# Reading a nanobody interface with YgiN, mutation by mutation

The target is the quinol monooxygenase YgiN from Pseudomonadota: MYGLIGKFRAVPGQRDALVAILLEDVSAMPGCLSYVVAQDPGDADALWVTEVWDSRASHQASLSLPQVKDAIARAMPLIAGLDQHIETVPAGGYGIRAPG

The starting binder is a 126-residue nanobody: QVQLVESGGGLVQPGGSLRLSCVASGFIDLYTLFLASGWFRQAPGKEREGLSRITGGPGATTSYSDSVKGRFTISRDNAKNTVYLQMNSLKPEDTAVYYCARSKRPTTSDWDFAYWGQGTQVTVSS

Computed backbone of the complex, before any changes:
């Protein structure tokens, strides 16, 4: 399994719009086992993304999907910065989709 | 993986200018688009030297080593996934292989870069 944890800083006033874009079509990503977007309770401009993939290769393949490319292009101008970028090796968990 | 390819190197006379480009290609996610980028060089028999860094995203912050400050300018075009190094007032001492790099971190607090290009030769000679 391949994990990603990120904290993004939205352009002020754009966090809700950014969250909406990141949640589009998340169910149509082959090899994605979990994808959670969360608002930071202590910072109105910050949000967290936690991803679990069956492999690094599945994550890389998702970046070629037209809907993912479109979402990245629309999200990019709403992001003021990236505060955290963490790669993990998930050991498992509850609520993670079983590898296919 | 992100692949980095430099271009724009060559032979130039002292006092001349060159603009290096570094195109990022391959599978680029939203995290890697906002990672810091940098330029380095290595002359024969010398250690690799960090020259310039730029943070990702809008309103990018830049920094420079003392050896190139005032002569070199780093910039970025996120729509083209390209980082540039404008080099002015070139000196024979600037002769080296120039590398672009991408950090694993969004900040540029150190010279710790994880992804590297193949390099482009710059030669400053009369």
């Amino acid at each position: 399994m391949y994990g990603l944890i990120g904290k993004f800083r939205a352009v002020p006033g754009q966090r809700d719009a950014l969250v909406a874009i990141l949640l589009e079509d998340v169910s149509a990503m082959p090899g994605c086992l979990s994808y959670v977007v969360a608002q930071d309770p202590g910072d109105a401009d910050a949000l967290w993304v936690t991803e679990v993939w069956d492999s690094r290769a599945s994550h890389q393949a998702s970046l070629s999907l037209p809907q993912v490319k479109d979402a990245i292009a629309r999200a990019m101008p709403l992001i003021a910065g990236l505060d955290q970028h963490i790669e993990t090796v998930p050991a498992g968990g509850y609520g993670i989709r079983a590898p296919g | 993986q992100v692949q980095l390819v430099e271009s724009g190197g060559g032979l130039v006379q002292p006092g001349g200018s060159l603009r290096l480009s570094c195109v990022a290609s391959g599978f680029i996610d939203l995290y890697t688009l906002f990672l810091a980028s940098g330029w380095f060089r290595q002359a024969p028999g010398k250690e690799r030297e960090g020259l310039s860094r730029i943070t990702g995203g809008p309103g990018a912050t830049t920094s420079y080593s003392d050896s190139v400050k005032g002569r070199f300018t780093i910039s970025r075009d996120n729509a083209k996934n390209t980082v540039y190094l404008q080099m002015n007032s070139l000196k024979p001492e600037d002769t080296a292989v120039y590398y672009c790099a991408r950090s694993k971190r969004p900040t540029t607090s150190d010279w710790d870069f994880a992804y590297w290009g193949q390099g482009t030769q710059v030669t400053v000679s009369s």

At the site, the binder's CDR1 loop lies against a hydrophobic patch formed by target Phe8, Ile72, Met76, Ile79 and Leu82, while binder Tyr31 hydrogen-bonds to target Glu51. CDR2 sits near target Ile79 and Ala80, and CDR3 meets the strand running from Leu82 to His85. Numbering is sequential along each chain and follows no antibody scheme.

All structures and binding effects here are computed, and would need experiments to confirm them. Each design is compared with the parent sequence, meaning the best one so far.

## Design 1

Does p.Pro58Val count as a gain, a loss or neutral for binding?

Result: A large predicted gain.

In CDR2, Pro58 only grazes target Ile79 and Ala80. Valine rests against target Val11 and Pro77 and forms a backbone hydrogen bond with Ile79. Proline lacks a backbone NH and restricts loop shape, so replacing it plausibly lets the main chains pair. Val58 is carried forward.

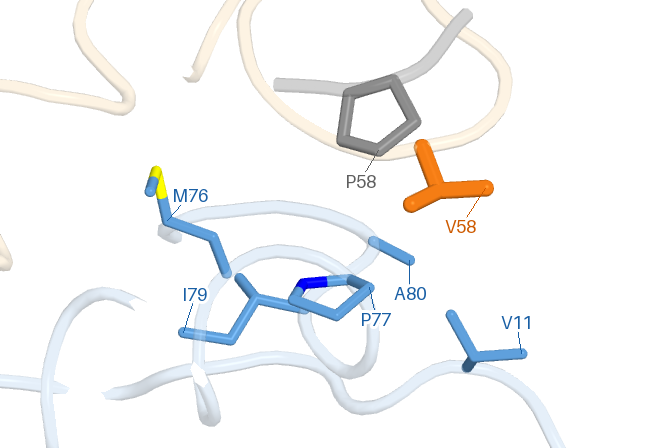
The p.Pro58Val site with target Val11, Pro77, Ile79 and Ala80, showing the old side chain in gray, the new in orange and target residues in blue. Dashes in these pictures mark polar contacts in a single prediction; the text follows the consensus of the predictions, so the two can differ.

## Design 2

Is binding lost with p.Phe27Tyr/p.Gly56Ala/p.Val58Thr?

Result: Yes, predicted binding declines.

The CDR1 ring at position 27 shifts from target Gln60 to Leu63, while CDR2 position 56 stays peripheral. Thr58 keeps the backbone bond but loses target Val11 and Pro77. A hydroxyl may suit that nonpolar spot poorly, though any of the mutations could be responsible. The parent sequence stands.

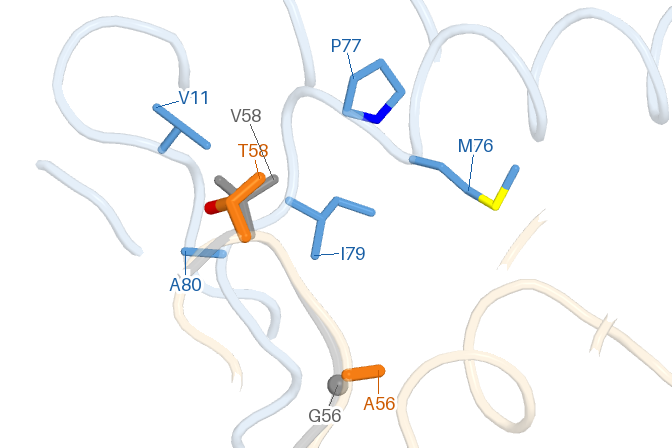
The p.Gly56Ala/p.Val58Thr sites with target Val11, Pro77, Ile79 and Ala80.

## Design 3

Gain, loss or no change from p.Leu30Ile?

Result: Essentially no predicted change.

This CDR1 side chain still meets target Phe8, Ile72 and Ile79, giving up Ala75. The patch seems to accept either branching pattern of an equally sized hydrophobic group. Leu30 stays.

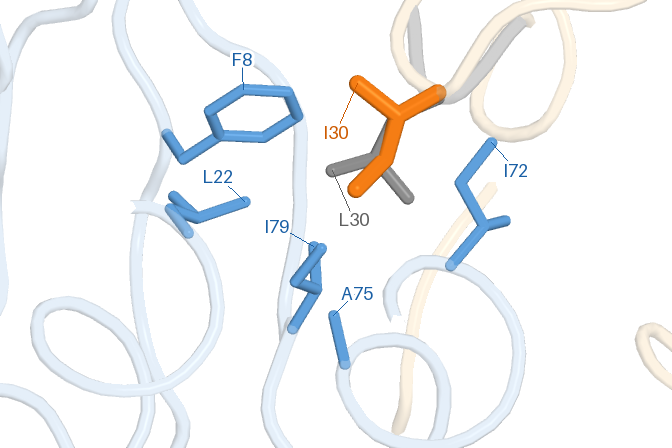
The p.Leu30Ile site with target Phe8, Ile72, Ala75 and Ile79.

## Design 4

Is binding preserved, improved or reduced following p.Phe34Leu?

Result: Improved, by prediction.

In the parent sequence, CDR1 Phe34 touches target Met76 and Ile79. Leucine keeps these and also reaches Phe8 and Leu82, while binder Leu30 trades target Ala75 for Met76. A flexible aliphatic chain probably settles into this patch better than a rigid ring. Leu34 is adopted.

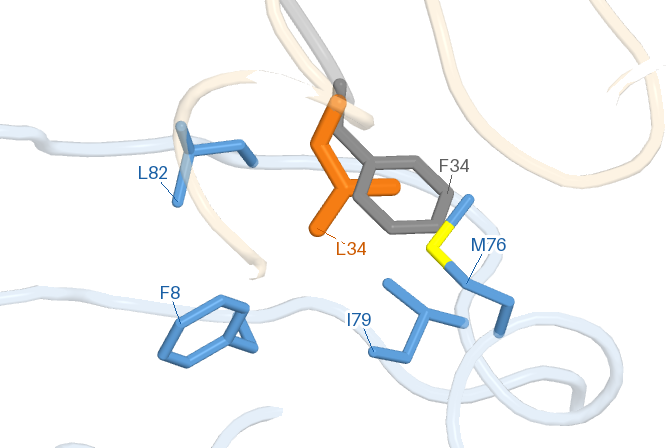
The p.Phe34Leu site with target Phe8, Met76, Ile79 and Leu82.

## Design 5

What does p.Ile28Leu/p.Ser37Met/p.Gly59Gln do to affinity?

Result: Predicted affinity increases.

In CDR1, position 28 still only brushes target Leu63 and Ile72, and position 37 makes no lasting contact. In CDR2, Gln59 lies against target Ala80 and bonds to its backbone, where glycine had no stable partner. Binder Val58 also gains a backbone bond to Ala80, though it loses packing against Val11 and Ile79. Extended main-chain pairing is a plausible explanation, but no mutation is tested alone. All three join the parent sequence.

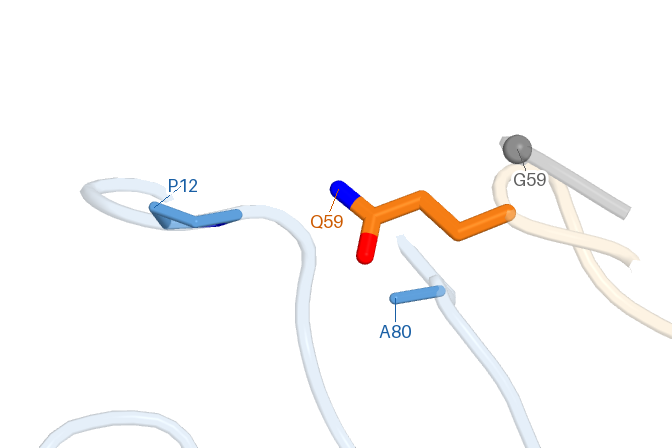
The p.Gly59Gln site with target Pro12 and Ala80.

## Design 6

Is the p.Ala36Asp version a better binder than the parent sequence?

Result: No, they are predicted to be on par.

Neither residue at this CDR1 position holds a contact with the target, which probably explains why the added charge is tolerated. Ala36 stays.

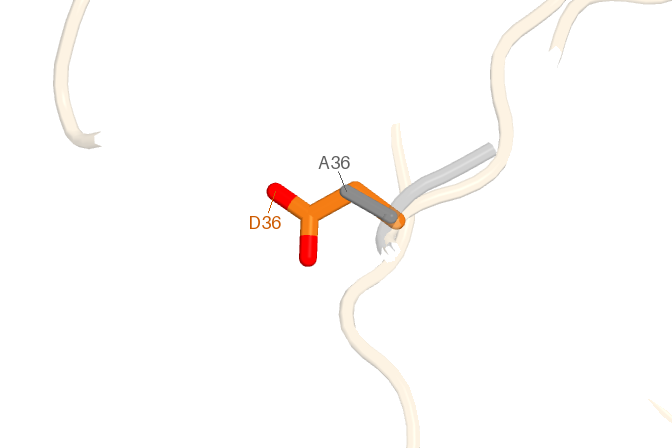
The p.Ala36Asp site, with no target residue near enough to draw.

## Design 7

Is p.Leu34Val best labelled a gain, a loss or neutral?

Result: A predicted loss.

Valine retains target Phe8, Met76 and Leu82 but no longer reaches Ile79. Together with design 4, this suggests a preferred size, with phenylalanine too bulky and valine too short. Leu34 remains.

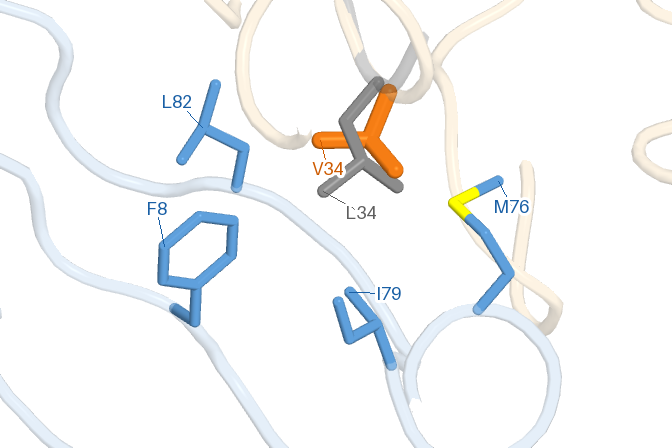
The p.Leu34Val site with target Phe8, Met76, Ile79 and Leu82.

## Design 8

Is binding lost with p.Thr107Asn?

Result: No, it is predicted to be preserved.

CDR3 Thr107 has no persistent partner, and asparagine merely skims target Leu82 and Asp83. Swapping small polar groups at the rim appears to matter little. Thr107 is kept.

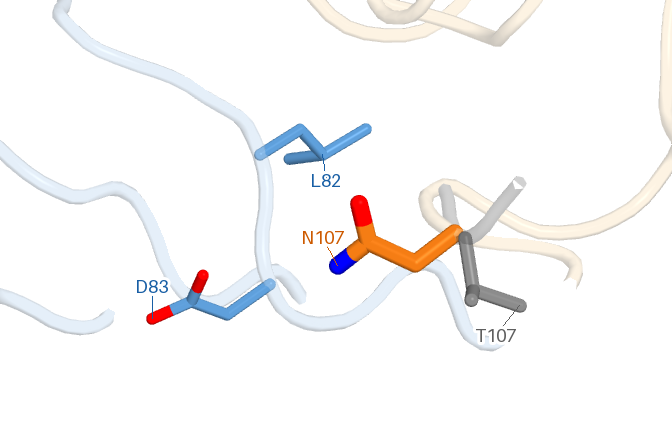
The p.Thr107Asn site with target Leu82 and Asp83.

## Design 9

Gain, loss or no change from p.Tyr31Arg/p.Gln59Val/p.Pro106Leu?

Result: A large predicted loss.

Binder Tyr31 fits against target Leu4, Gly6, Phe8, Leu82 and His85 while bonding to Glu51. Arginine makes a salt bridge to Glu51 and a hydrogen bond to the Val49 backbone, but loses Gly6 and Leu82. Binder Val59 keeps glutamine's contacts, and CDR3 Leu106 loses target His85. The salt bridge may not repay the cost of burying a charge and removing a ring, although the combined mutations leave the cause open. None is kept.

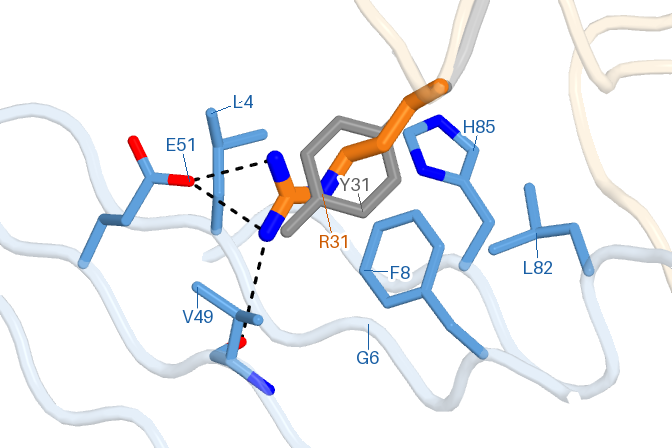
The p.Tyr31Arg site with target Leu4, Phe8, Val49, Glu51 and His85.

## Design 10

Is binding preserved, improved or reduced following p.Leu33Phe/p.Val58Glu/p.Pro106Ala?

Result: Reduced, as modelled.

CDR1 Phe33 adds target Ile72 to its Met76 contact, and binder Glu58 keeps its backbone bonds while adding packing against target Val11 and Ile79. However, binder Ala106 loses target His85, and Tyr31 leaves target Leu4 and bonds to the Gly6 backbone instead of Glu51. These losses, or a carboxylate among nonpolar neighbours, may outweigh the extra packing. The parent sequence stands.

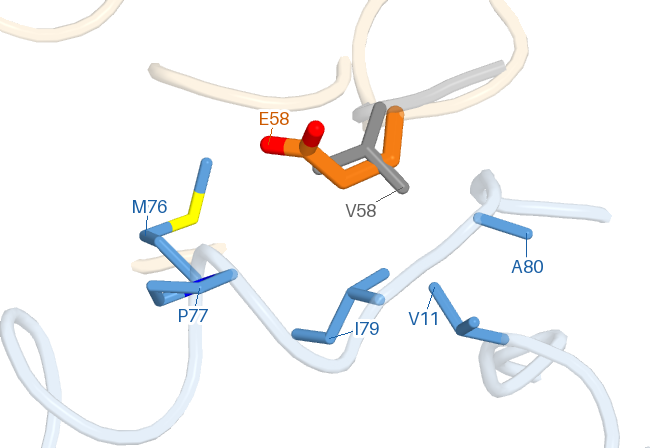
The p.Val58Glu site with target Val11, Pro77, Ile79 and Ala80.

## Design 11

How does p.Gly56Met affect affinity?

Result: Predicted affinity decreases.

Binder Gly56 lightly touches target Ala80 and Gly81, whereas methionine grazes target Met76. The contacts do not explain the decline, though CDR2 may need glycine's small size or backbone freedom. Gly56 stays.

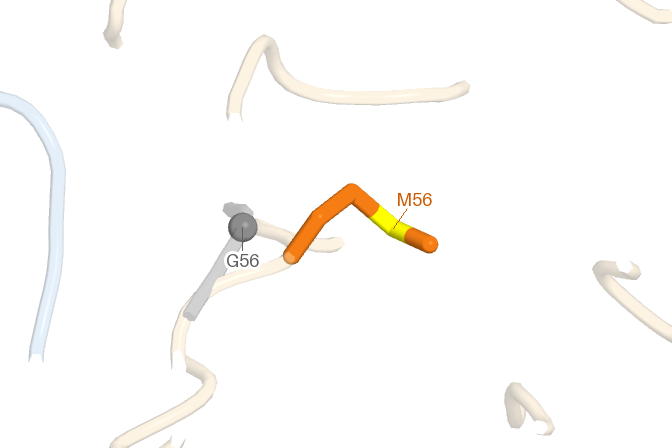
The p.Gly56Met site, with no target residue close enough to show.

## Design 12

Does p.Tyr31His/p.Leu34Ile/p.Gly56Glu make a better binder than the parent sequence?

Result: No, it is predicted to be a far poorer one.

The binder cannot be placed reliably on the target, so its new contacts are unknown. Histidine shortens the side chain that reached target Glu51, isoleucine reshapes the one on the hydrophobic patch, and glutamate replaces a flexible glycine. Any could contribute, and none is carried forward.

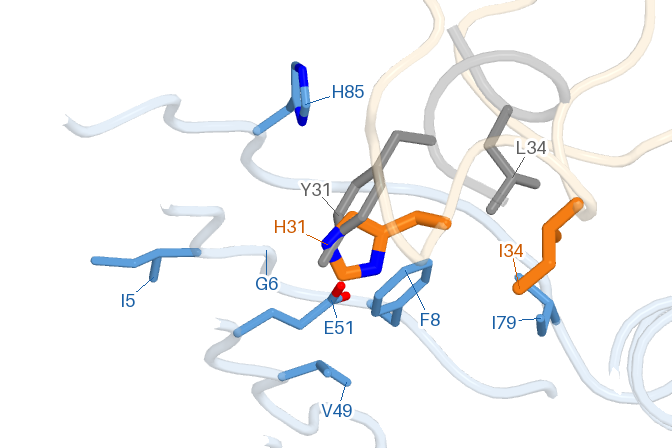
The p.Tyr31His/p.Leu34Ile sites with target Phe8, Glu51, Ile79 and His85.

## Design 13

Does p.Asp29Tyr rate as a gain, a loss or neutral?

Result: A large predicted loss.

This CDR1 position touches target His59 and Leu63 both before and after. Nearby, however, binder Tyr31 switches its hydrogen bond from target Glu51 to the Gly6 backbone, as in design 10. The bulky ring may therefore act indirectly, by disturbing the loop. Asp29 remains.

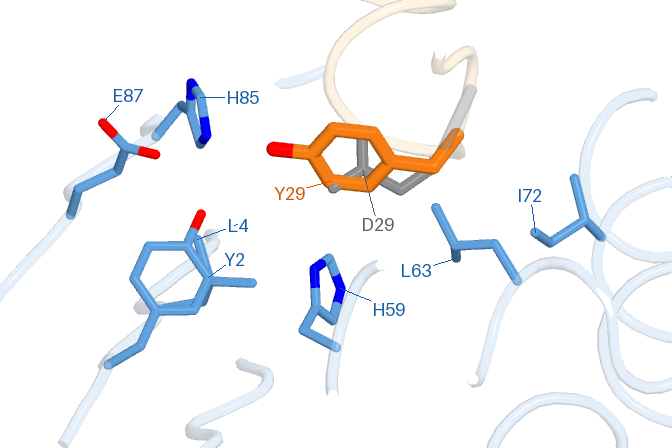
The p.Asp29Tyr site with target Leu4, His59, Leu63 and His85.

## Design 14

Is binding lost with p.Lys104Gly?

Result: No, predicted binding holds.

CDR3 Lys104 makes a backbone hydrogen bond to target His85 in the starting design, but only brushes it in the parent sequence. Glycine brushes it too, suggesting the side chain contributes little. Lys104 stays.

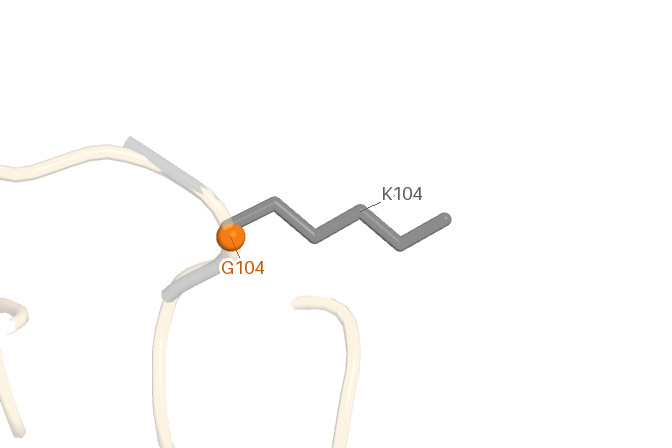
The p.Lys104Gly site, with no target residue within drawing range.

## Design 15

Gain, loss or no change from p.Lys104Arg?

Result: No appreciable change is predicted.

Arginine keeps the positive charge but drops the faint contact with target His85, again suggesting a permissive position. The parent sequence is unchanged.

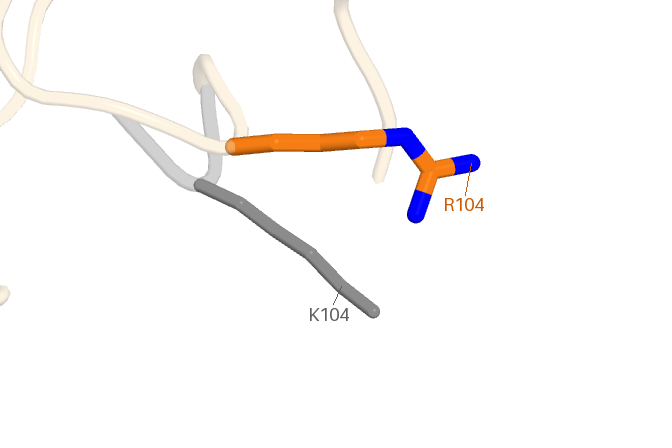
The p.Lys104Arg site, with no target residue near enough to include.

## Design 16

Is binding preserved, improved or reduced following p.Asp29Lys/p.Tyr31Ile/p.Pro106Ser?

Result: Greatly reduced, by prediction.

No dependable bound arrangement emerges, so contacts cannot explain the result. The binder reverses a charge at position 29, loses the ring and hydroxyl at 31, and gives up the proline lying along target Leu82 to His85. Their effects cannot be separated, and none is kept.

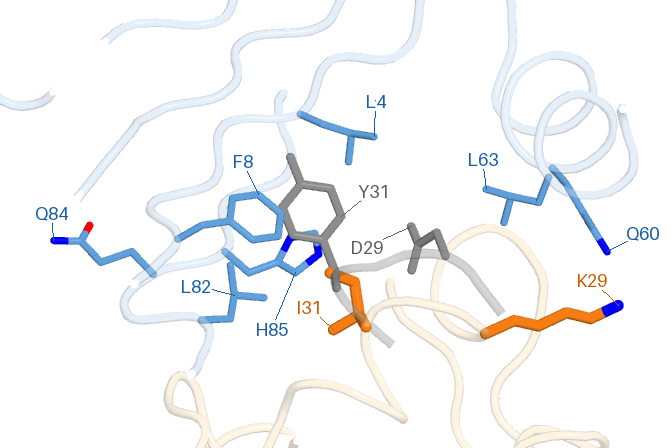
The p.Asp29Lys/p.Tyr31Ile sites with target Leu4, Phe8, Leu63 and His85.

## What YgiN wants from a binder

The best of the series is design 5, which carries p.Ile28Leu/p.Phe34Leu/p.Ser37Met/p.Pro58Val/p.Gly59Gln relative to the start. It is predicted to bind far better than the starting nanobody, with a confidently modelled interface.

Its sequence is: QVQLVESGGGLVQPGGSLRLSCVASGFLDLYTLLLAMGWFRQAPGKEREGLSRITGGVQATTSYSDSVKGRFTISRDNAKNTVYLQMNSLKPEDTAVYYCARSKRPTTSDWDFAYWGQGTQVTVSS

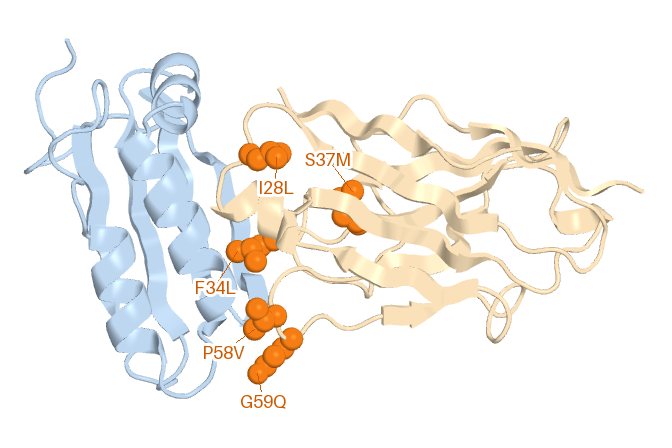
The final complex, with the target pale blue, the binder pale orange and side chains that differ from the start as orange spheres.

The predictions favor a CDR1 that covers the target's hydrophobic patch with medium aliphatic side chains: leucine or isoleucine at 30, and leucine at 34. They also favor keeping binder Asp29 and a Tyr31 bonded to target Glu51, although Tyr31 is only ever replaced alongside other mutations.

In CDR2, they favor glycine at 56, valine at 58, and a backbone at 58 and 59 that pairs with target Ile79 and Ala80. In CDR3, Pro106 supplies the packing along the target strand. Binder positions 36, 104 and 107 tolerate the substitutions tried.

The predictions argue against proline at 58, bulk at 29 or 56, and either a ring or a shorter chain at 34. Extra contacts alone do not ensure better predicted binding, particularly when Tyr31 loses its hold on target Glu51.